The surface covered by this antibody Fv was a protruding loop of bacterial ketosteroid isomerase, with a short helix and a hydrophobic patch nearby. Treat every binding effect here as a prediction, since structures and outcomes alike were computed rather than measured.

The target: MARTAAELAFERHVAAIHSGNREAFLSNFAEDAIVEDPVGPSPLDPSGQGHHGRTAIAAFWDKVIGPGAVRFEIDRAYACGNEIANVGTIYNELPDTVGEIAAHGVFVYRVNLEGKLVSLKAYWDYETTMSGG

The starting design, numbered sequentially along each chain: VH: DVQLQESGPSLVKPSQTLSLTCSVTGDLDFFNHWSWIRKFPGNRLEYMGYVLYSGKTYYNPSLKSRISITRDTSKNQYYLDLNSVTTEDTATYYCANFFLNYWGQGTLVTVSA VL: DIVLTQSPATLSVTPGNSVSLSCRASQSVGRKLHWYQQKSHESPRLLIKFASKSLSGIPSRFSGSGSGTDFTLSINSVETEDFGMYFCQQNEEKPPTFGGGTKLEIK

Predicted complex (target, then binder):
């Protein structure tokens, strides 16, 4: 079966993150894309409004994704229309700490007609994740 | 960078409450979570607990209900209260970040009649 | 709680020689075993995380190995600045626990 545009965008997103390729990561997003990771107010996004546009998404990369060693473990994926919902865990080993963050959740990606990411919503609970649960 | 400094009394009598403050200076870490650890005479280290930015806590079961860790985010200060102390609570007390890679200098607290 | 047993308790060494410090866990901690150095009148300093990963700025003469229950910190060609206490620490299971320490001293 042919893969959808959303499936391909997710694969490119994961590949860019696993290889530490900042420019590839950013190029997968539309200019006006929104990243919510986690969705809602948290220490990573105090307003809960998300990271709007490539400049804000680049800042999020520079603070959270790029410095760490991020990997995806996806248990199930559901591609529907121009979206893909992934159920699994995103791990991040932060630099110069004994911590490894394991964000269990649902990660939803939406693409435009050009196959660029316009929305990324990562549903995971900050407090539960930081408590090790 | 981030610096931590413990403060409080160096001498506490048995049955009293030991109260310490951790003052944090430097750049805000978006993982603003803090731990307390103590080192007994003889070099044994014991993890006491943490407080998250939200105020949620974890306490080592060995300390049961004697421990309370609180915070004042507006002052960047974090507090340890240890109730009903005995001479066995004599130790050097450290505050540290949640991931235990930044530590304060430590403060010796002696529990003595 | 997971008990970490460090050996030897004291290790006397002439600068320039190499040493190995042992940490044994009472149950598996996977790779979640970390090494700290504490010099006299200083706070602990994280050297090695996740058994074998060196922190930024740690001299290359420090290396770690092991997984599960048996872990080793190796110091190749000990320098005079290396003398002090060394602790292992696990964070696989709450509460995090520390080993009893190994004192590295000049022979």
């Amino acid at each position: 079966m042919a893969r959808t545009a959303a499936e391909l965008a997710f694969e490119r997103h994961v590949a860019a993150i696993h290889s530490g390729n900042r420019e590839a990561f950013l190029s997968n997003f539309a200019e006006d894309a929104i990243v919510e990771d986690p969705v809602g107010p948290s220490p990573l996004d105090p307003s809960g409004q998300g990271h709007h546009g490539r400049t804000a998404i680049a800042a999020f990369w520079d603070k959270v994704i790029g410095p760490g060693a991020v990997r995806f473990e996806i248990d199930r994926a559901y591609a529907c229309g121009n979206e893909i919902a992934n159920v699994g865990t995103i791990y991040n080993e932060l630099p110069d700490t004994v911590g490894e963050i394991a964000a269990h959740g649902v990660f939803v990606y939406r693409v435009n007609l050009e196959g660029k990411l316009v929305s990324l919503k990562a549903y995971w609970d900050y407090e539960t994740t930081m408590s090790g649960g | 960078d981030v610096q931590l400094q413990e403060s409080g009394p160096s001498l506490v009598k048995p049955s009293q409450t030991l109260s310490l403050t951790c003052s944090v200076t430097g750049d805000l870490d978006f993982f603003n979570h803090w731990s307390w650890i103590r080192k007994f005479p003889g070099n044994r280290l014991e993890y006491m607990g943490y407080v998250l930015y939200s105020g949620k806590t974890y306490y080592n079961p060995s300390l049961k209900s004697r421990i309370s860790i609180t915070r004042d985010t507006s002052k960047n200060q974090y507090y340890l209260d240890l109730n009903s102390v005995t001479t066995e609570d004599t130790a050097t007390y450290y505050c540290a970040n949640f991931f235990l890679n930044y530590w304060g200098q430590g403060t010796l607290v002696t529990v003595s009649a | 709680d997971i008990v970490l047993t460090q050996s030897p308790a004291t290790l006397s060494v002439t600068p320039g020689n190499s040493v190995s410090l042992s940490c044994r866990a009472s149950q598996s901690v996977g790779r979640k075993l970390h090494w700290y150095q504490q010099k006299s009148h200083e706070s602990p300093r994280l050297l090695i995380k996740f058994a074998s990963k060196s922190l930024s700025g740690i001299p290359s003469r420090f290396s770690g190995s092991g997984s599960g229950t048996d872990f080793t910190l190796s110091i190749n060609s000990v320098e005079t600045e290396d003398f002090g206490m060394y602790f292992c620490q696990q964070n696989e299971e709450k509460p995090p626990t520390f080993g009893g320490g190994t004192k590295l001293e000049i022979k």

The light chain and heavy-chain CDR-H3 surrounded the target's loop, from Glu93 to Gly99. The heavy chain also reached the target's helical Glu127 and Met130, and the patch at Leu44, Lys63 and Val64. This design was the first running best.

## Variant 1

We begin with proline in place of light-chain Lys49 and isoleucine in place of light-chain Leu55. The lysine had formed a salt bridge with the target's Glu93 and hydrogen bonds to its Leu94 and Thr97 backbone; the leucine had touched its Asp96. The pair was predicted to be strongly deleterious. No reliable binding arrangement emerged. Proline may have distorted the framework, but the substitutions could not be separated.

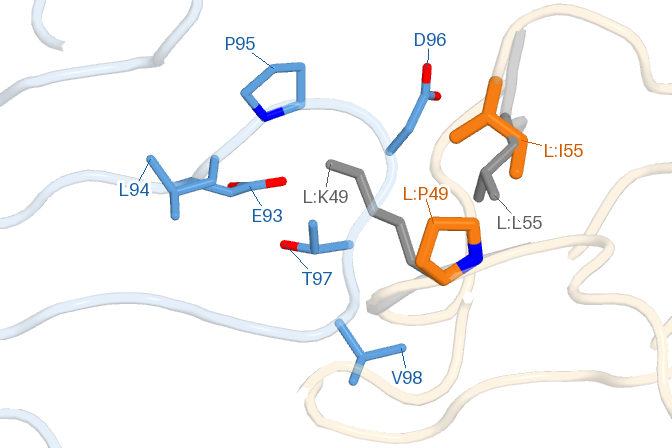
Proline in place of light-chain Lys49, with the Leu55 substitution, overlaid on the earlier pose by target Glu93 to Val98 (old side chains gray, new orange, target blue). The close-ups each come from a single predicted structure, whose polar contacts are dashed; the text follows the consensus of the predictions, so the two can differ.

## Variant 2

Here leucine stood in place of heavy-chain Phe31, which had touched the target's Leu94, Ile101 and Met130, and isoleucine in place of light-chain Lys49, Glu93's salt-bridge partner. Binding was predicted to improve greatly, and both were carried forward in a new running best.

Leu31 retained the target's Leu94, while Ile49 lay against its Asp96, Thr97 and Val98. Heavy-chain Asp29 gained a salt bridge to target Lys63, and heavy-chain Phe30 reached target Pro43, though light-chain Lys53 lost its packing against target Glu93. Compact hydrophobic side chains may have fitted the loop better, but neither substitution earned the credit alone.

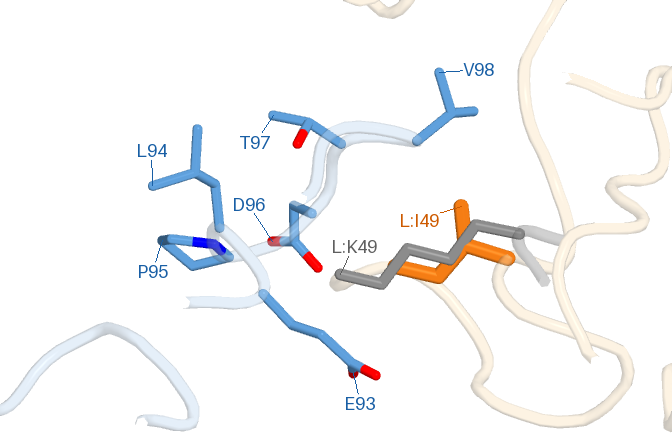
Isoleucine in place of light-chain Lys49, beside target Glu93 to Val98.

## Variant 3

Next came isoleucine in place of heavy-chain Phe99, whose ring had rested on the target's Leu94, Thr97 and Gly99. The predicted effect was strongly deleterious. The complex could not be modeled with confidence; a branched side chain probably could not cover the loop as a flat ring did.

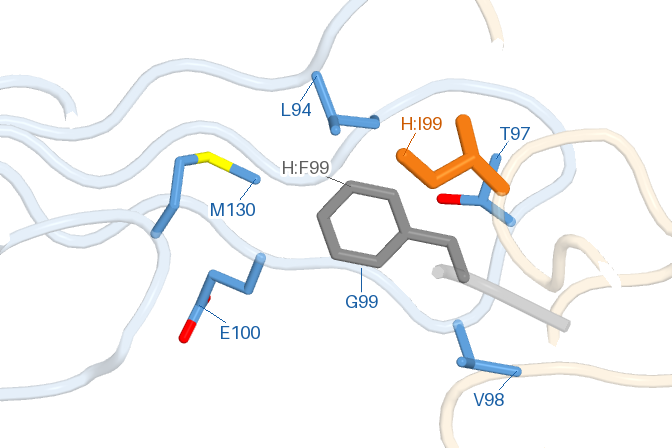
Isoleucine in place of heavy-chain Phe99, overlaid on the earlier pose near target Leu94, Thr97 and Gly99.

## Variant 4

This variant had glycine in place of heavy-chain Asp29, the partner of target Lys63, and isoleucine in place of light-chain Phe50, which had contacted target Glu93 and Val98. Together they were predicted to impair binding severely. The Fv's position became uncertain, and losing either the charge or the ring could have been responsible.

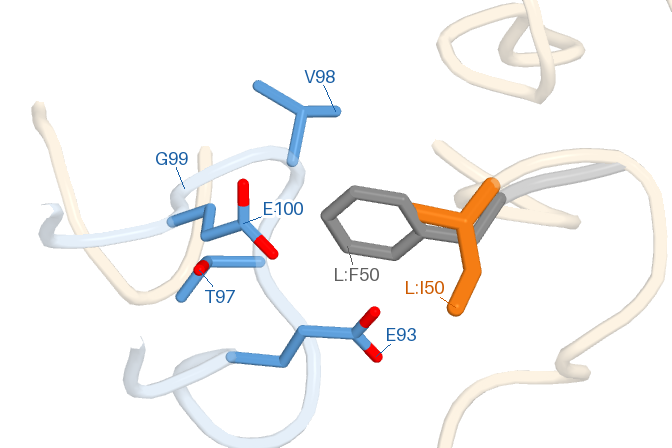
Isoleucine in place of light-chain Phe50, overlaid on the earlier pose near target Glu93 and Val98.

## Variant 5

Heavy-chain Tyr50 had only grazed the target's Met130 and Ser131. Lysine in its place was predicted to be highly deleterious, and left no trustworthy complex. Such slight contacts did not explain this; perhaps the ring supported neighboring binder loops.

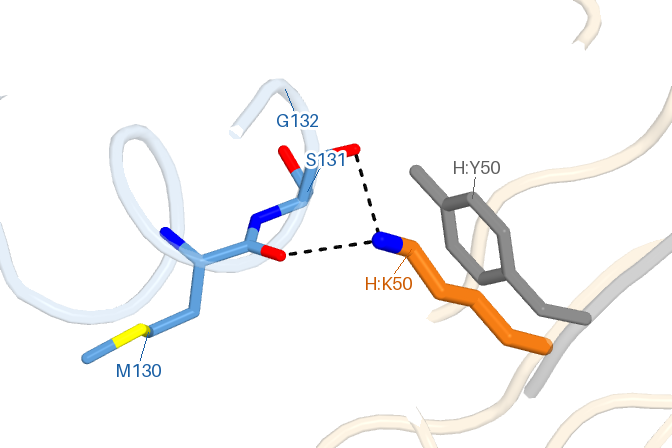
Lysine in place of heavy-chain Tyr50, near target Met130 and Ser131.

## Variant 6

Then came aspartate in place of heavy-chain Asn101, which had hydrogen-bonded to the backbone of target Asp96 and touched target Thr97. A large loss of binding was predicted, with no dependable pose. Aspartate lacked the amide's hydrogen-bond donor and would have brought negative charge toward an acidic residue, either a plausible cause.

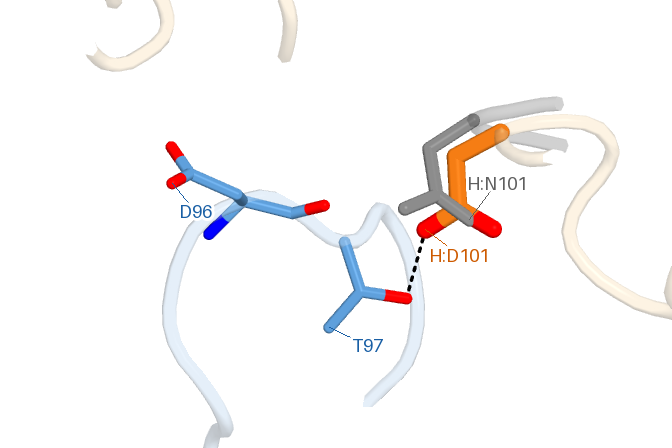
Aspartate in place of heavy-chain Asn101, beside target Asp96 and Thr97.

## Variant 7

Leucine in place of light-chain Phe50 was paired with tryptophan in place of light-chain Leu55. The originals had touched the target's Glu93 and Val98, and its Asp96, respectively. The combination was predicted to be strongly deleterious. With the docking unresolved, a missing ring and an oversized tryptophan both remained suspects.

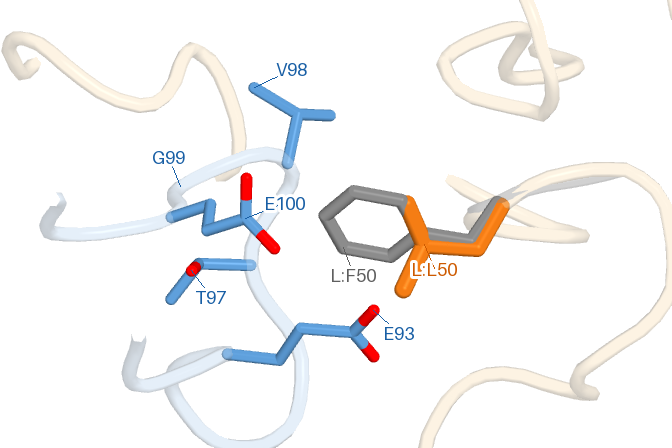
Leucine in place of light-chain Phe50, overlaid on the earlier pose near target Glu93 and Val98.

## Variant 8

What about serine in place of heavy-chain Leu31, which had leaned on the target's Leu94? It was predicted to impair binding greatly. No convincing complex formed, probably because a short polar side chain could not supply that hydrophobic contact.

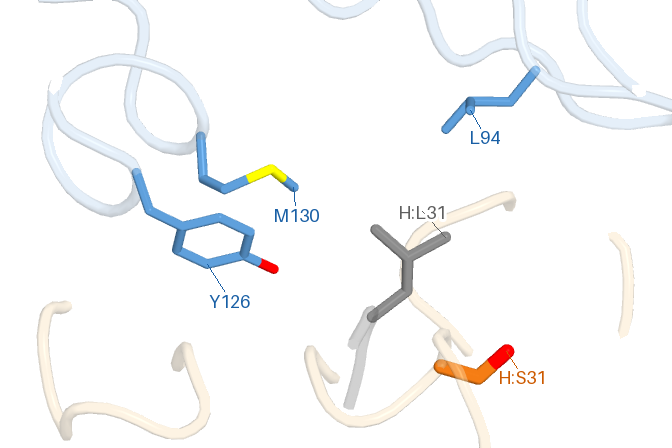
Serine in place of heavy-chain Leu31, overlaid on the earlier pose near target Leu94, Tyr126 and Met130.

## Variant 9

Tyrosine in place of light-chain Phe50 added one hydroxyl to the ring lying against target Glu93 and Val98. The prediction was strongly deleterious, and the binding geometry was unclear. The hydroxyl may have lacked room or a suitable partner.

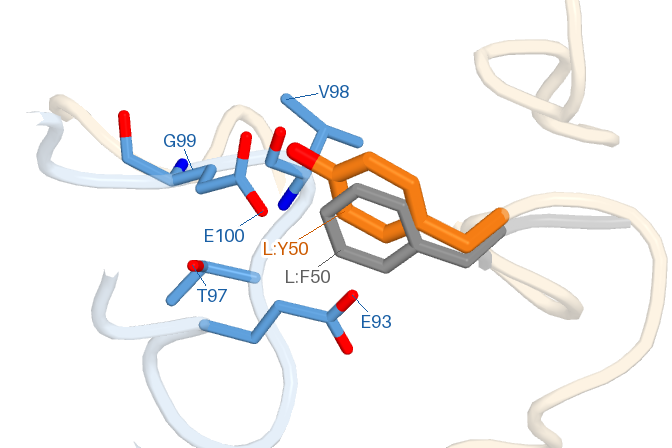
Tyrosine in place of light-chain Phe50, overlaid on the earlier pose near target Glu93 and Val98.

## Variant 10

Isoleucine in place of light-chain Phe50, the neighbor of target Glu93 and Val98, now appeared alone. Binding was predicted to be severely impaired. The Fv shifted, Ile50 merely brushed target Gly99, and heavy-chain Leu31 and Leu52 left target Leu94 and Met130. The ring apparently helped position the whole Fv. This substitution could have accounted for variant 4, leaving Asp29's importance open.

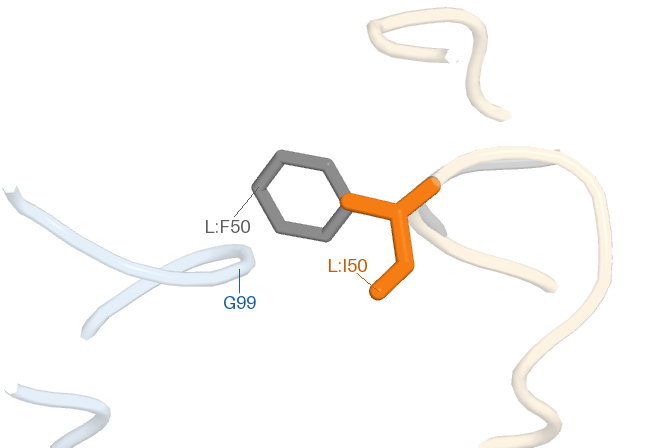
Isoleucine in place of light-chain Phe50 near target Gly99, with the old binder overlaid on the new pose.

## Variant 11

Tyrosine in place of light-chain Phe50 returned, with valine in place of light-chain Leu55, altering the contacts to target Glu93, Val98 and Asp96. This was predicted to be highly deleterious. Tyr50 kept only the target's Val98, Val55 made no consistent contact, and light-chain Ile49 lost target Asp96. Valine may have been too short, although tyrosine alone had already been costly.

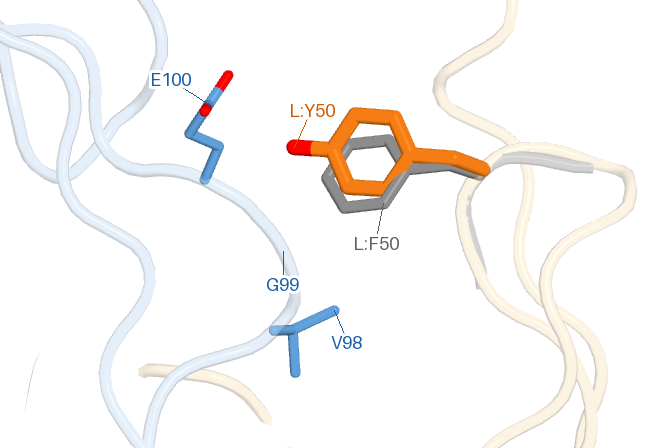
Tyrosine in place of light-chain Phe50 near target Val98 to Glu100, with the old binder overlaid on the new pose.

## Variant 12

We now had valine in place of heavy-chain Leu31, which had touched target Leu94, and proline in place of heavy-chain Ser54, which had hydrogen-bonded to target Glu127. The pair was predicted to impair binding greatly. The Fv docked differently, with Val31 skimming target Pro43 and Pro54 making no lasting contact. Shorter reach and a missing hydroxyl might each have contributed.

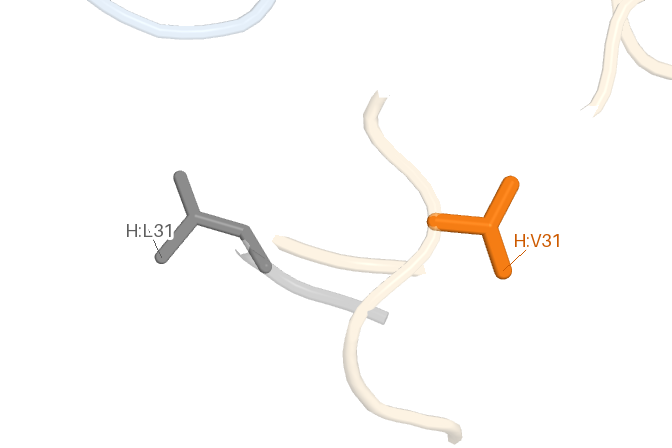
Valine in place of heavy-chain Leu31, with the old binder overlaid on the new pose and no target residue close enough to draw.

## Variant 13

Light-chain Asn91 had hydrogen-bonded to the backbone of target Val98. With isoleucine in its place, the predicted effect was strongly deleterious. The Fv moved, Ile91 only grazed target Ser131, and heavy-chain contacts to target Leu94, Glu127 and Met130 were lost. That backbone evidently wanted a polar partner.

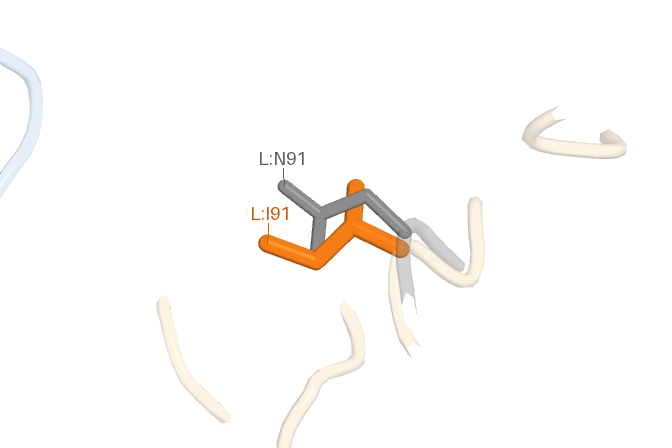
Isoleucine in place of light-chain Asn91, with the old binder overlaid on the new pose and no target residue close enough to draw.

## Variant 14

Alanine in place of heavy-chain Phe30 came with phenylalanine in place of light-chain Ser54. Phe30 had covered the target's Pro43, Leu44, Lys63 and Val64, its backbone hydrogen-bonding to target Tyr126; the serine had made no consistent contact. Binding was predicted to be much impaired. Ala30 scarcely reached target Tyr126, and Phe54 found no regular partner. Uncovering the hydrophobic patch was the likelier cause, though it was not isolated.

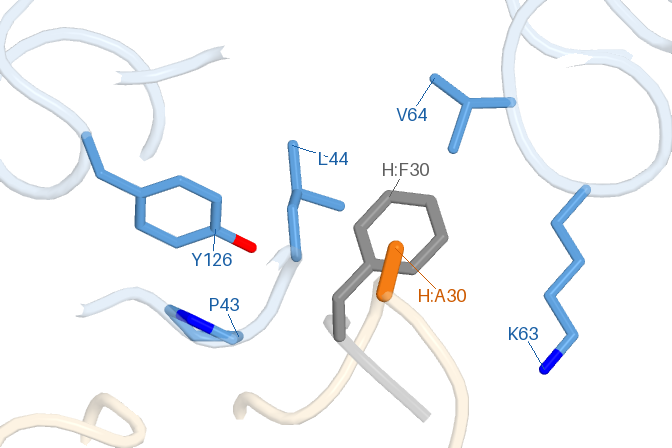
Alanine in place of heavy-chain Phe30, near target Pro43, Leu44, Lys63, Val64 and Tyr126.

## Variant 15

This variant put leucine in place of heavy-chain Phe98, which had rested against the target's Met130. It was predicted to be beneficial and became the running best. Leu98 hardly met the methionine, but heavy-chain Phe99 gained a backbone-to-backbone hydrogen bond with target Val98. Less bulk may have let CDR-H3 settle against the loop.

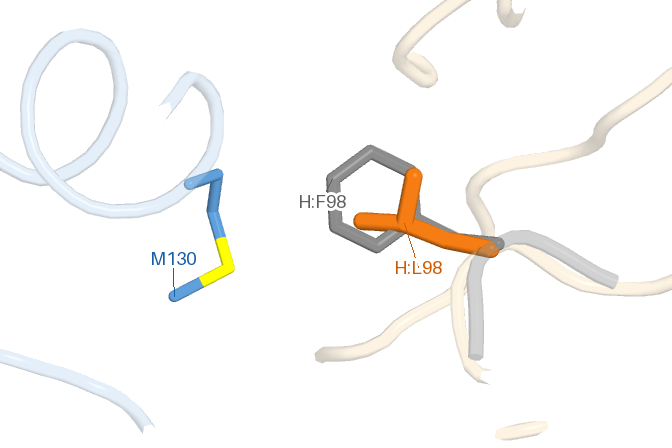
Leucine in place of heavy-chain Phe98, beside target Met130.

## Variant 16

On this background came tyrosine in place of light-chain Phe50, whose ring now touched target Glu93, Val98 and Glu100. It was predicted to impair binding. The pose shifted, placing Tyr50 against target Gly99 and heavy-chain Asp1 near the like-charged target Asp96, while heavy-chain Leu31 and Phe99 lost target Leu94. Again the hydroxyl seemed hard to accommodate.

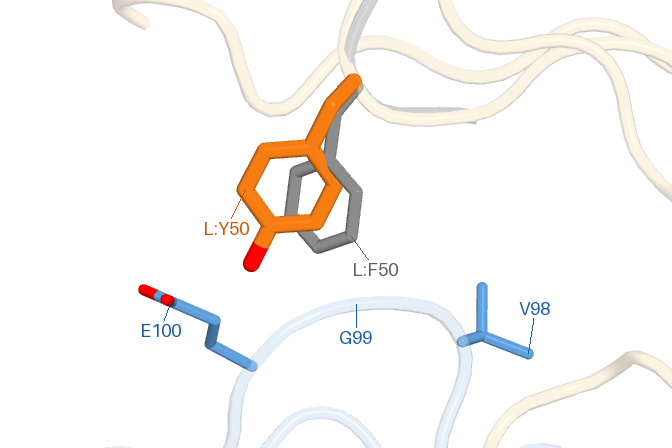
Tyrosine in place of light-chain Phe50 near target Val98 to Glu100, with the old binder overlaid on the new pose.

## Variant 17

Here we had leucine in place of heavy-chain Phe30, the ring spanning target Pro43, Leu44, Lys63 and Val64. It was predicted to be strongly deleterious, and no credible pose was found. As variant 14 had suggested, this patch probably needed a broad side chain; hydrophobicity alone seemed insufficient.

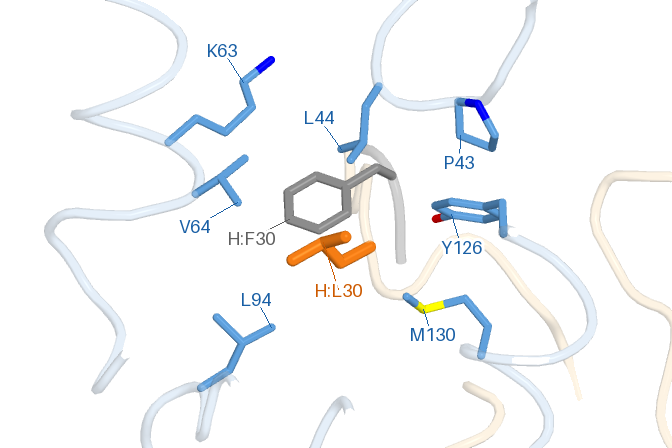
Leucine in place of heavy-chain Phe30, near target Pro43, Leu44, Lys63 and Val64.

## The design and its target

The best design overall was variant 15, carrying heavy-chain Leu31 and Leu98 and light-chain Ile49. Its interface was modeled confidently, and it was predicted to bind far better than the start.

Its sequence: VH: DVQLQESGPSLVKPSQTLSLTCSVTGDLDFLNHWSWIRKFPGNRLEYMGYVLYSGKTYYNPSLKSRISITRDTSKNQYYLDLNSVTTEDTATYYCANLFLNYWGQGTLVTVSA VL: DIVLTQSPATLSVTPGNSVSLSCRASQSVGRKLHWYQQKSHESPRLLIIFASKSLSGIPSRFSGSGSGTDFTLSINSVETEDFGMYFCQQNEEKPPTFGGGTKLEIK

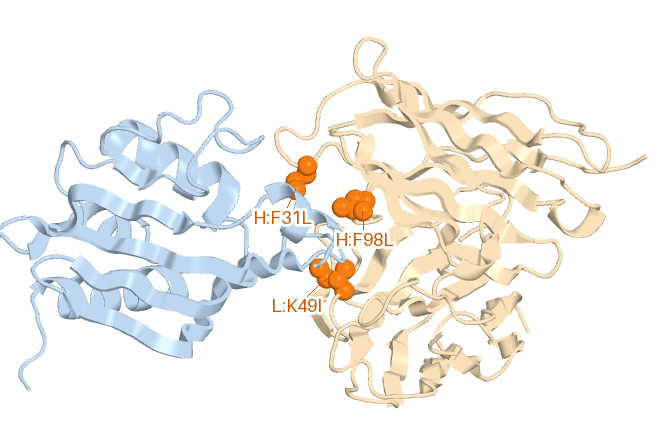
The final complex, with the target pale blue, the binder pale orange and side chains differing from the start as orange spheres.

What did this target want? The predictions favored phenylalanine at heavy-chain 30, over the target's Pro43, Leu44 and Val64, and at heavy-chain 99 and light-chain 50, against its protruding loop. They favored neutral amides at heavy-chain 101 and light-chain 91 for the backbone of target Asp96 and Val98. Leucine was preferred to phenylalanine at heavy-chain 98, while heavy-chain Leu31 and light-chain Ile49, favored as a pair, gave the loop compact hydrophobic partners.

The predictions argued against aliphatic replacements for those three rings, a hydroxyl at light-chain 50, serine at heavy-chain 31, lysine at heavy-chain 50, a negative charge at heavy-chain 101, and a hydrophobic side chain where light-chain Asn91 met the target's backbone.